# Editing a nanobody against SdhE

The target is FAD assembly factor SdhE from Xanthomonadales.

Target sequence: MSNTPLARLRWRCRRGTKELDALYGWWLENRYPDADADTQQAFEELLDVQDPDLWDWTIGRGEAPRADWRAIIDVIRAQHRL

Starting nanobody, numbered sequentially along the chain: QVQLVESGGGLVQAGGSLRLSCAASGRTDSLKVMGWFRQAPGKEREFVAAIDWSSGYTYYADSVKGRFTISRDNAKNTVYLQMNSLKPEDTAVYYCAAARRYSSYSNPSSYDYWGQGTQVTVSS

Modelled complex:
């Protein structure tokens, strides 16, 4: 498990649009605690992406440049029917 | 602690169908993801399909979408791969895999447990 406290990550998830906050907050609460360390780190790095790029990838406009990010986004999209 | 045993492989003509099974035994309550990978001679092991054990959501490689279906039977701790419209390029050894943590489902390094593999050969 990553050493980054969940409370800090929740704060970082609330710095985007309302839709992004809900989608990435869901992944944080429902997948992050049971993710392996590499995937936890990939999610944390994904939260550093600018909202326009993150939004585009999340709705299927374009593709994230990293395979580990694409896997996270695929899960979010599948869960939320995007 | 988790053992995976594949079955259902064989020889089939192009356009045909096969159903692979993967029975999991041991501490299966710890599993988060199960999946199928395949490896053709001279190629790297490639992702085929995965299923989130708790939610049942499925993920597929682009090359098999619409032709292959992964499913599960929780009562039997078994995952299936229904392969339809088989093509010669689907010829490979198919491996069942399972992971105890969420990860990049398409990366073989993310999986903790592997079966011994079952051969699928699709003749033209």
């Amino acid at each position: 498990m990553s050493n980054t406290p969940l409370a800090r990550l929740r704060w970082r998830c609330r710095r985007g649009t309302k839709e992004l906050d809900a989608l990435y907050g869901w992944w944080l609460e429902n997948r992050y605690p049971d993710a392996d360390a590499d995937t936890q780190q990939a999610f944390e790095e994904l939260l550093d992406v600018q909202d326009p790029d993150l939004w585009d990838w999340t709705i299927g406009r374009g593709e994230a440049p990293r395979a580990d990010w694409r896997a996270i986004i695929d899960v979010i999209r599948a869960q939320h029917r995007l | 602690q988790v053992q995976l045993v594949e079955s259902g492989g064989g020889l089939v003509q192009a356009g045909g169908s096969l159903r692979l099974s993967c029975a999991a035994s041991g501490r299966t309550d710890s599993l988060k993801v199960m999946g199928w990978f395949r490896q053709a001679p001279g190629k790297e092991r490639e992702f085929v399909a995965a299923i989130d054990w708790s939610s049942g959501y499925t993920y597929y490689a682009d090359s098999v979408k619409g032709r292959f279906t992964i499913s599960r039977d929780n009562a039997k701790n078994t995952v299936y791969l229904q392969m339809n419209s088989l093509k010669p390029e689907d010829t490979a050894v198919y491996y069942c895999a399972a992971a105890r943590r969420y990860s990049s489902y398409s990366n073989p390094s993310s999986y903790d447990y592997w079966g011994q593999g079952t051969q699928v050969t699709v003749s033209s």

All structures and binding effects here are computed predictions, not laboratory measurements.

## S103Y

Ser103, in the nanobody's CDR3, only grazes the target's Asp36 and Thr39. With tyrosine there, the variant underperforms the starting design, our first baseline, in silico. It has no reliably modelled pose, perhaps because the ring needs more room than this spot offers.

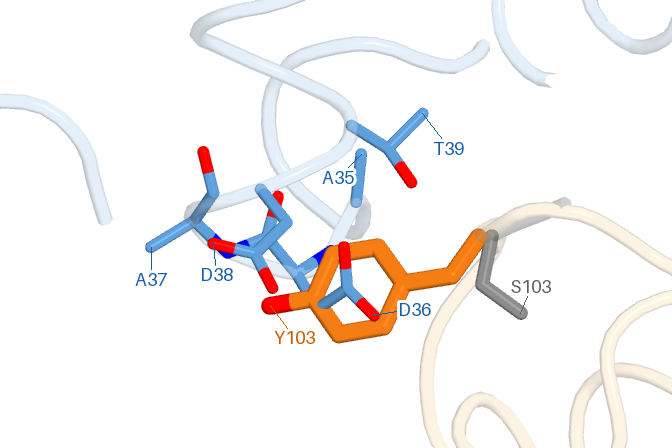
S103Y overlaid on the baseline pose beside target Ala35 to Thr39, with the old side chain gray, the new one orange and target residues blue. Each close-up shows one of several predicted models, with close polar atoms joined by dashes; the text goes by what most predictions agree on, which may be fewer bonds.

## S103K

The same serine, at the edge of the target's Asp36 and Thr39, becomes lysine. The edit is predicted to be harmful. A positive charge near an aspartate looks attractive, but no dependable pose emerges. Like tyrosine, lysine may be too large.

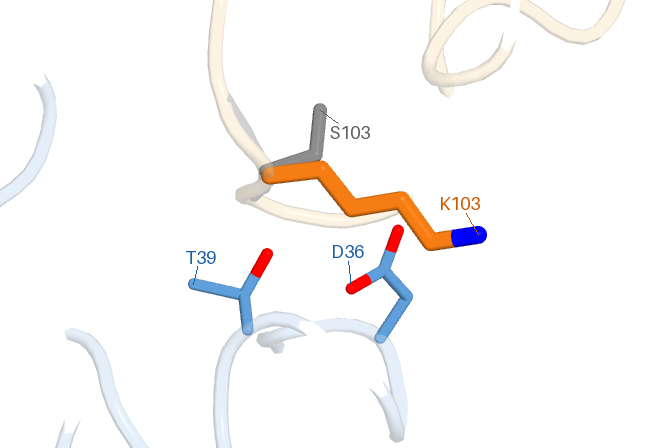
S103K overlaid on the baseline pose, with target Asp36 and Thr39.

## D52S and Y105Q

Asp52 in CDR2 forms a salt bridge with the target's Arg31, while Tyr105 in CDR3 rests against target Ala71 and Asp74 and hydrogen-bonds to the latter. With serine and glutamine in their places, the nanobody is less likely to bind, by the model. Its placement becomes uncertain, and losing either the charge pair or the ring could be responsible.

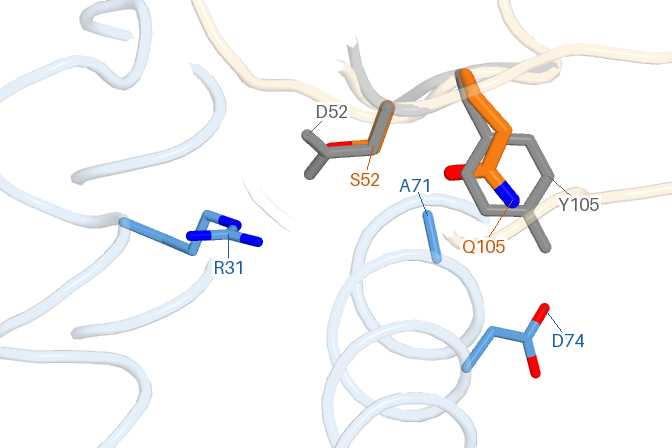
D52S and Y105Q overlaid on the baseline pose, with target Arg31, Ala71 and Asp74.

## K32Y

Lys32 in CDR1 lies against the target's Asp34 and forms a salt bridge with it. The tyrosine variant is expected to be a weaker binder. It lacks a trustworthy pose, plausibly because a neutral ring cannot replace the charge pairing.

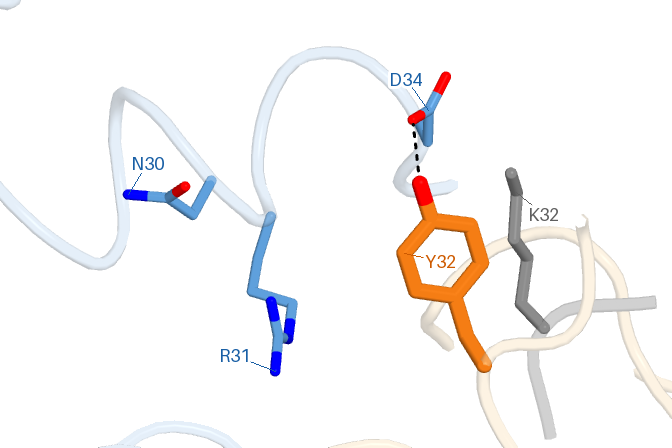
K32Y with target Asn30, Arg31 and Asp34.

## Y59W

Tyr59 in CDR2 sits against Asp74 and Val75 on a target helix. With tryptophan, the variant outperforms the baseline in silico by a wide margin and replaces it.

Trp59 covers target Ala71 and Val75 and hydrogen-bonds to Asp74. The indole probably suits this patch because it combines a broad nonpolar face with an NH donor. Other nanobody residues adjust: Ser54 gains a hydrogen bond to target Arg31, Tyr57 trades contact with target Gln79 for Asp74, and Tyr105 loses its hydrogen bond to that aspartate.

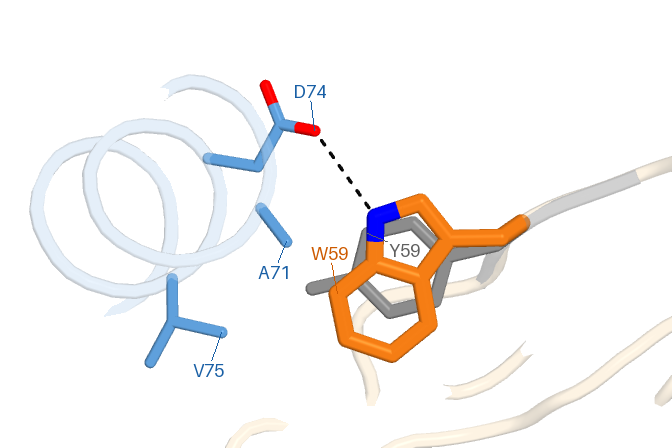
Y59W with target Ala71, Asp74 and Val75, the old binder overlaid on the new pose.

## Y57R and Y102V

Tyr57 in CDR2 leans on the target's Asp74 and Ala78. Tyr102 in CDR3 contacts target Arg31, Asp34 and Ala35, and its backbone hydrogen-bonds to those of Asp34 and Asp36. Changing them to arginine and valine is predicted to be strongly deleterious. The model cannot place the variant reliably. Two aromatic contacts disappear together, so neither edit can be singled out.

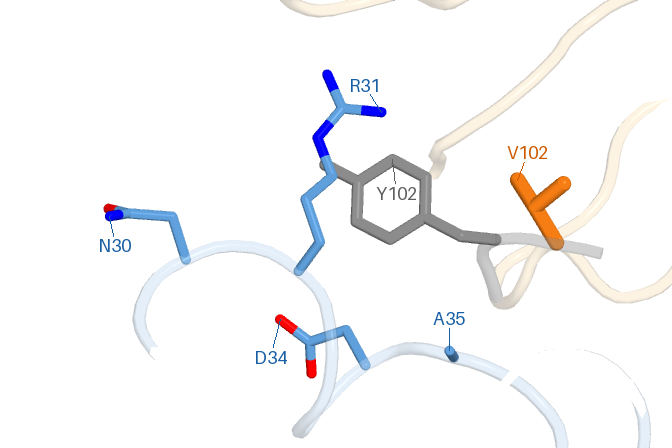
Y102V overlaid on the baseline pose, with target Asn30, Arg31, Asp34 and Ala35.

## Y57N

Here the nanobody's Tyr57, which touches target Asp74 and Ala78, changes alone to asparagine. By the model, binding becomes far less likely. No convincing pose remains, suggesting that a small polar amide cannot supply the nonpolar surface this helix favors.

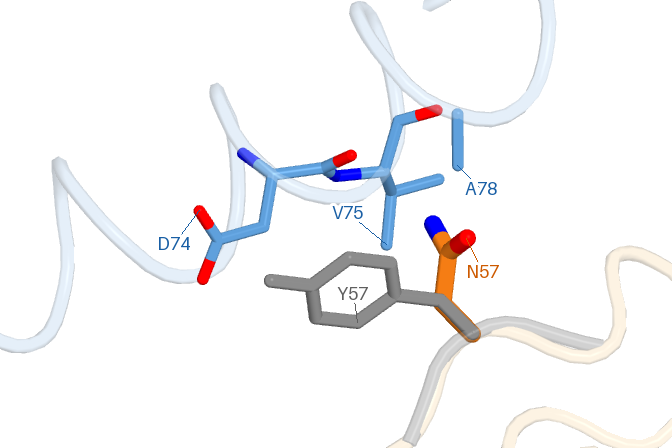
Y57N overlaid on the baseline pose, with target Asp74, Val75 and Ala78.

## Y105F

This edit removes the hydroxyl from the nanobody's Tyr105, which now rests on target Ala71. The variant underperforms in silico. Phe105 still touches Ala71, so the contacts do not explain the loss.

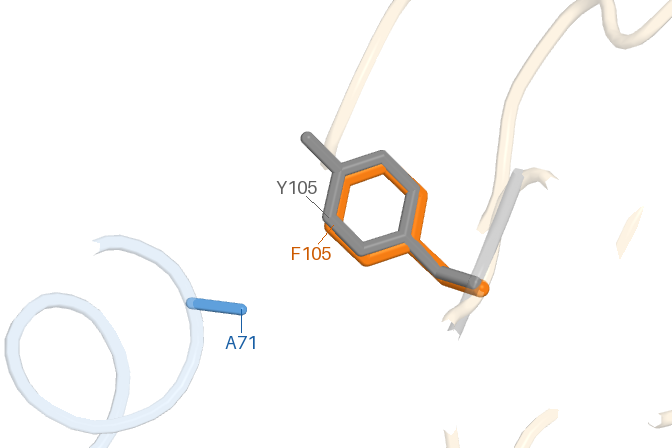
Y105F with target Ala71.

## S103A

The nanobody's Ser103, in marginal contact with target Asp36 and Thr39, becomes alanine. The edit is predicted to be neutral, and the baseline keeps serine. Ala103 settles against Asp36. Set beside tyrosine and lysine, this suggests that small size matters more here than the hydroxyl.

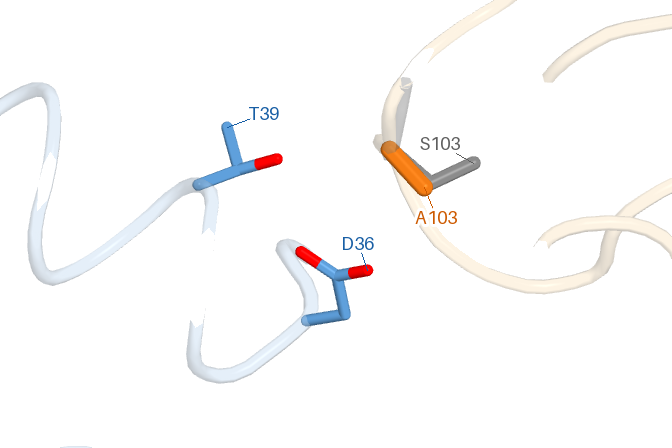
S103A with target Asp36 and Thr39.

## Y57V

Valine replaces the nanobody's Tyr57, whose ring lies on target Asp74 and Ala78. This variant is expected to be a stronger binder and becomes the baseline, carrying Y59W with it. Val57 contacts target Asp74 and Val75. Valine is close to asparagine in size but nonpolar, so a compact hydrophobic fit is the likely benefit.

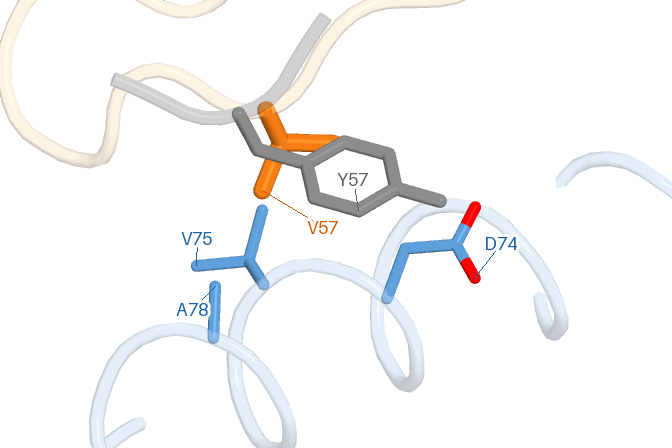
Y57V with target Asp74, Val75 and Ala78.

## V57F

The nanobody's new Val57, against target Asp74 and Val75, changes to phenylalanine. The edit is predicted to be very harmful. Phe57 touches target Asp74 and Ala78, as tyrosine does, and gives up Val75. Hydrophobicity alone seems insufficient, with shape probably deciding how well a side chain fits the helix.

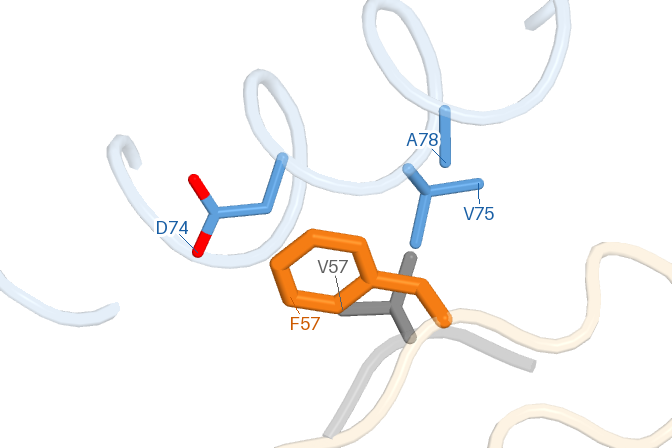
V57F with target Asp74, Val75 and Ala78.

## S55V and S103A

Ser55 in CDR2 just brushes the target's Val75, as Ser103 in CDR3 does its Asp36 and Thr39. With valine and alanine respectively, the nanobody is more likely to bind, by the model, and both edits join the baseline.

Val55 nestles against target Trp26, Ala78 and Gln79, and Ala103 meets target Asp36. Elsewhere in the nanobody, Lys32 regains its salt bridge to target Asp34, Val57 adds target Ala78, and Trp59 shifts its packing from target Ala71 to Asp74. The earlier neutral result for S103A points to Val55's nonpolar contacts as the likelier cause, though S55V is not tested alone.

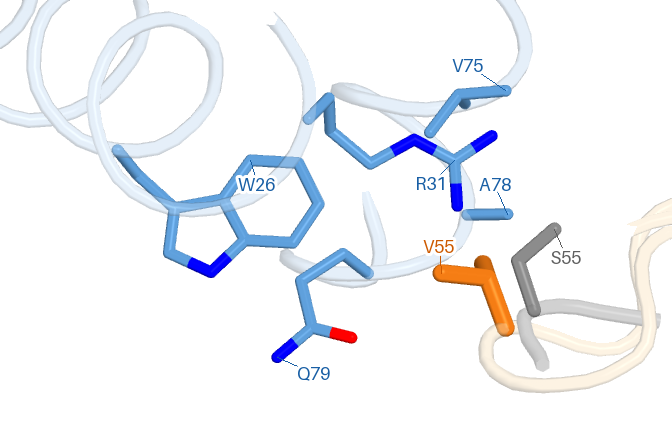
S55V with target Trp26, Arg31, Val75, Ala78 and Gln79.

## D52N and V55T

The nanobody's Asp52 pairs with target Arg31, and its Val55 contacts target Trp26, Ala78 and Gln79. With asparagine and threonine, the variant is expected to be a much weaker binder. Its pose is unresolved. Both edits roughly preserve shape, which implicates the lost charge, the added polarity at position 55, or both.

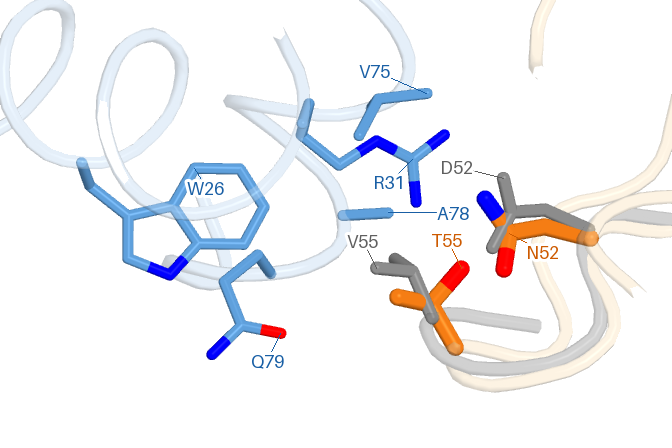
D52N and V55T overlaid on the baseline pose, with target Trp26, Arg31, Val75, Ala78 and Gln79.

## D52Q

The nanobody's Asp52, salt-bridged to target Arg31, now changes alone to glutamine. In silico, the variant underperforms severely and has no reliable pose. Glutamine is longer as well as neutral, but every variant lacking this aspartate fares worse, consistent with an important charge pair.

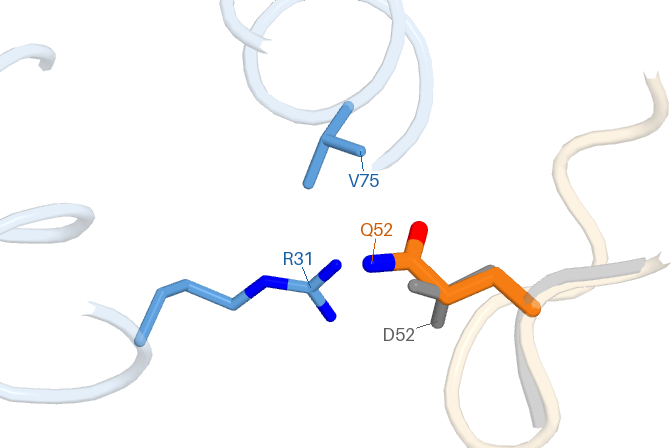
D52Q overlaid on the baseline pose, with target Arg31 and Val75.

## S54H

Ser54 in CDR2 hydrogen-bonds to the target's Arg31. Histidine here is predicted to be harmless but no improvement, so serine stays. His54 makes no lasting target contact, and the nanobody's Lys32 loses its salt bridge to target Asp34. Both interactions appear dispensable in this setting, so the cost of K32Y may involve more than charge.

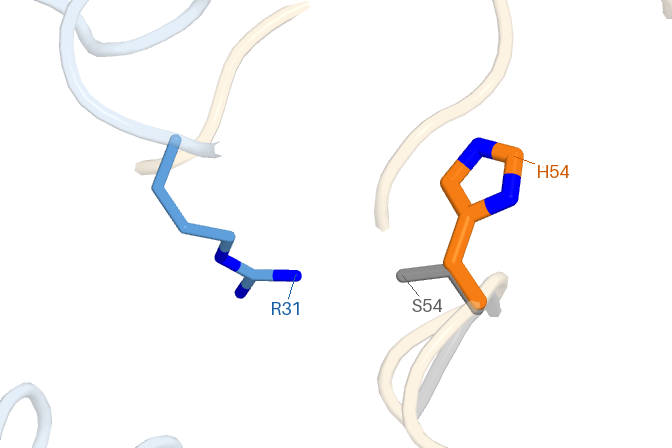
S54H with target Arg31.

## Y102F and Y105D

The nanobody's Tyr102 lies against target Arg31, Asp34 and Ala35, with a hydrogen bond to Arg31 and backbone bonds to Asp34 and Asp36. Its Tyr105 touches target Ala71. Substituting phenylalanine and aspartate is predicted to be highly deleterious.

Phe102 keeps the packing and backbone bonds but loses the bond to Arg31, while Asp105 sits near the target's negative Asp38. The nanobody also loses Lys32's salt bridge, Val57's contact with target Ala78 and Trp59's hydrogen bond. Charge repulsion is a plausible cause, but the missing hydroxyl at position 102 may contribute.

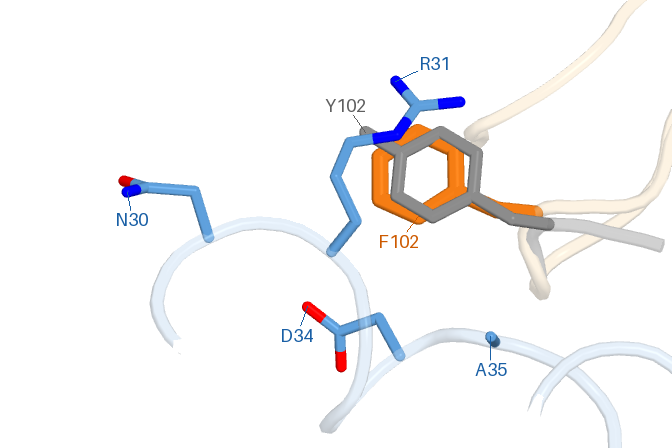
Y102F with target Asn30, Arg31, Asp34 and Ala35.

## W59Y

The nanobody's Trp59, which covers target Asp74 and Val75 and hydrogen-bonds to Asp74, reverts to tyrosine. The model finds this variant less likely to bind, so tryptophan stays. Tyr59 only skims target Ala71, Asp74 and Val75. Its neighbors loosen too, with Val55 leaving target Trp26 and Val57 leaving target Val75 and Ala78. Tryptophan appears to help seat the whole CDR2 patch.

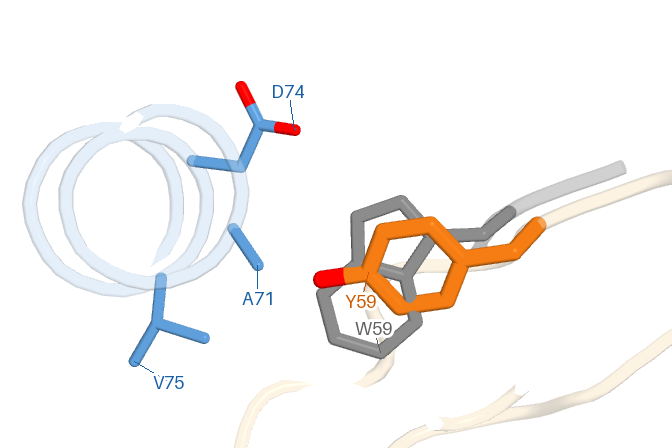
W59Y with target Ala71, Asp74 and Val75.

## The design with S55V, Y57V, Y59W and S103A

The best design overall carries these four edits. It has a confidently modelled interface and is expected to be a much stronger binder than the starting nanobody.

Final sequence: QVQLVESGGGLVQAGGSLRLSCAASGRTDSLKVMGWFRQAPGKEREFVAAIDWSVGVTWYADSVKGRFTISRDNAKNTVYLQMNSLKPEDTAVYYCAAARRYASYSNPSSYDYWGQGTQVTVSS

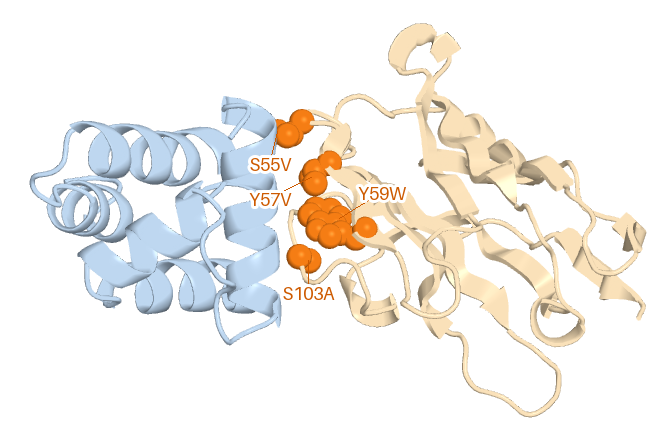
The final complex, with the target pale blue, the nanobody pale orange and side chains that differ from the start as orange spheres.

## What SdhE wants from a binder

Against the target's helical surface around Asp74, Val75 and Ala78, the predictions favor a closely fitted, largely nonpolar CDR2. That means tryptophan at nanobody position 59 for packing and a hydrogen bond, compact valine at 57, and probably valine at 55, reaching target Trp26.

Around the target's Arg31 and its Asp34 to Asp36 loop, they favor complementary charges from nanobody Asp52 and, less decisively, Lys32. In CDR3, Tyr102 supplies packing and backbone pairing, although it is never edited alone, and Arg101 lies along the same loop, untested. Tyrosine is preferred at nanobody position 105 and a small residue at 103, while 54 accepts serine or histidine.

The predictions argue against neutralizing the nanobody's Asp52, adding bulk at 103, placing asparagine or phenylalanine at 57 and, more tentatively, putting a negative charge at 105 near the target's Asp38.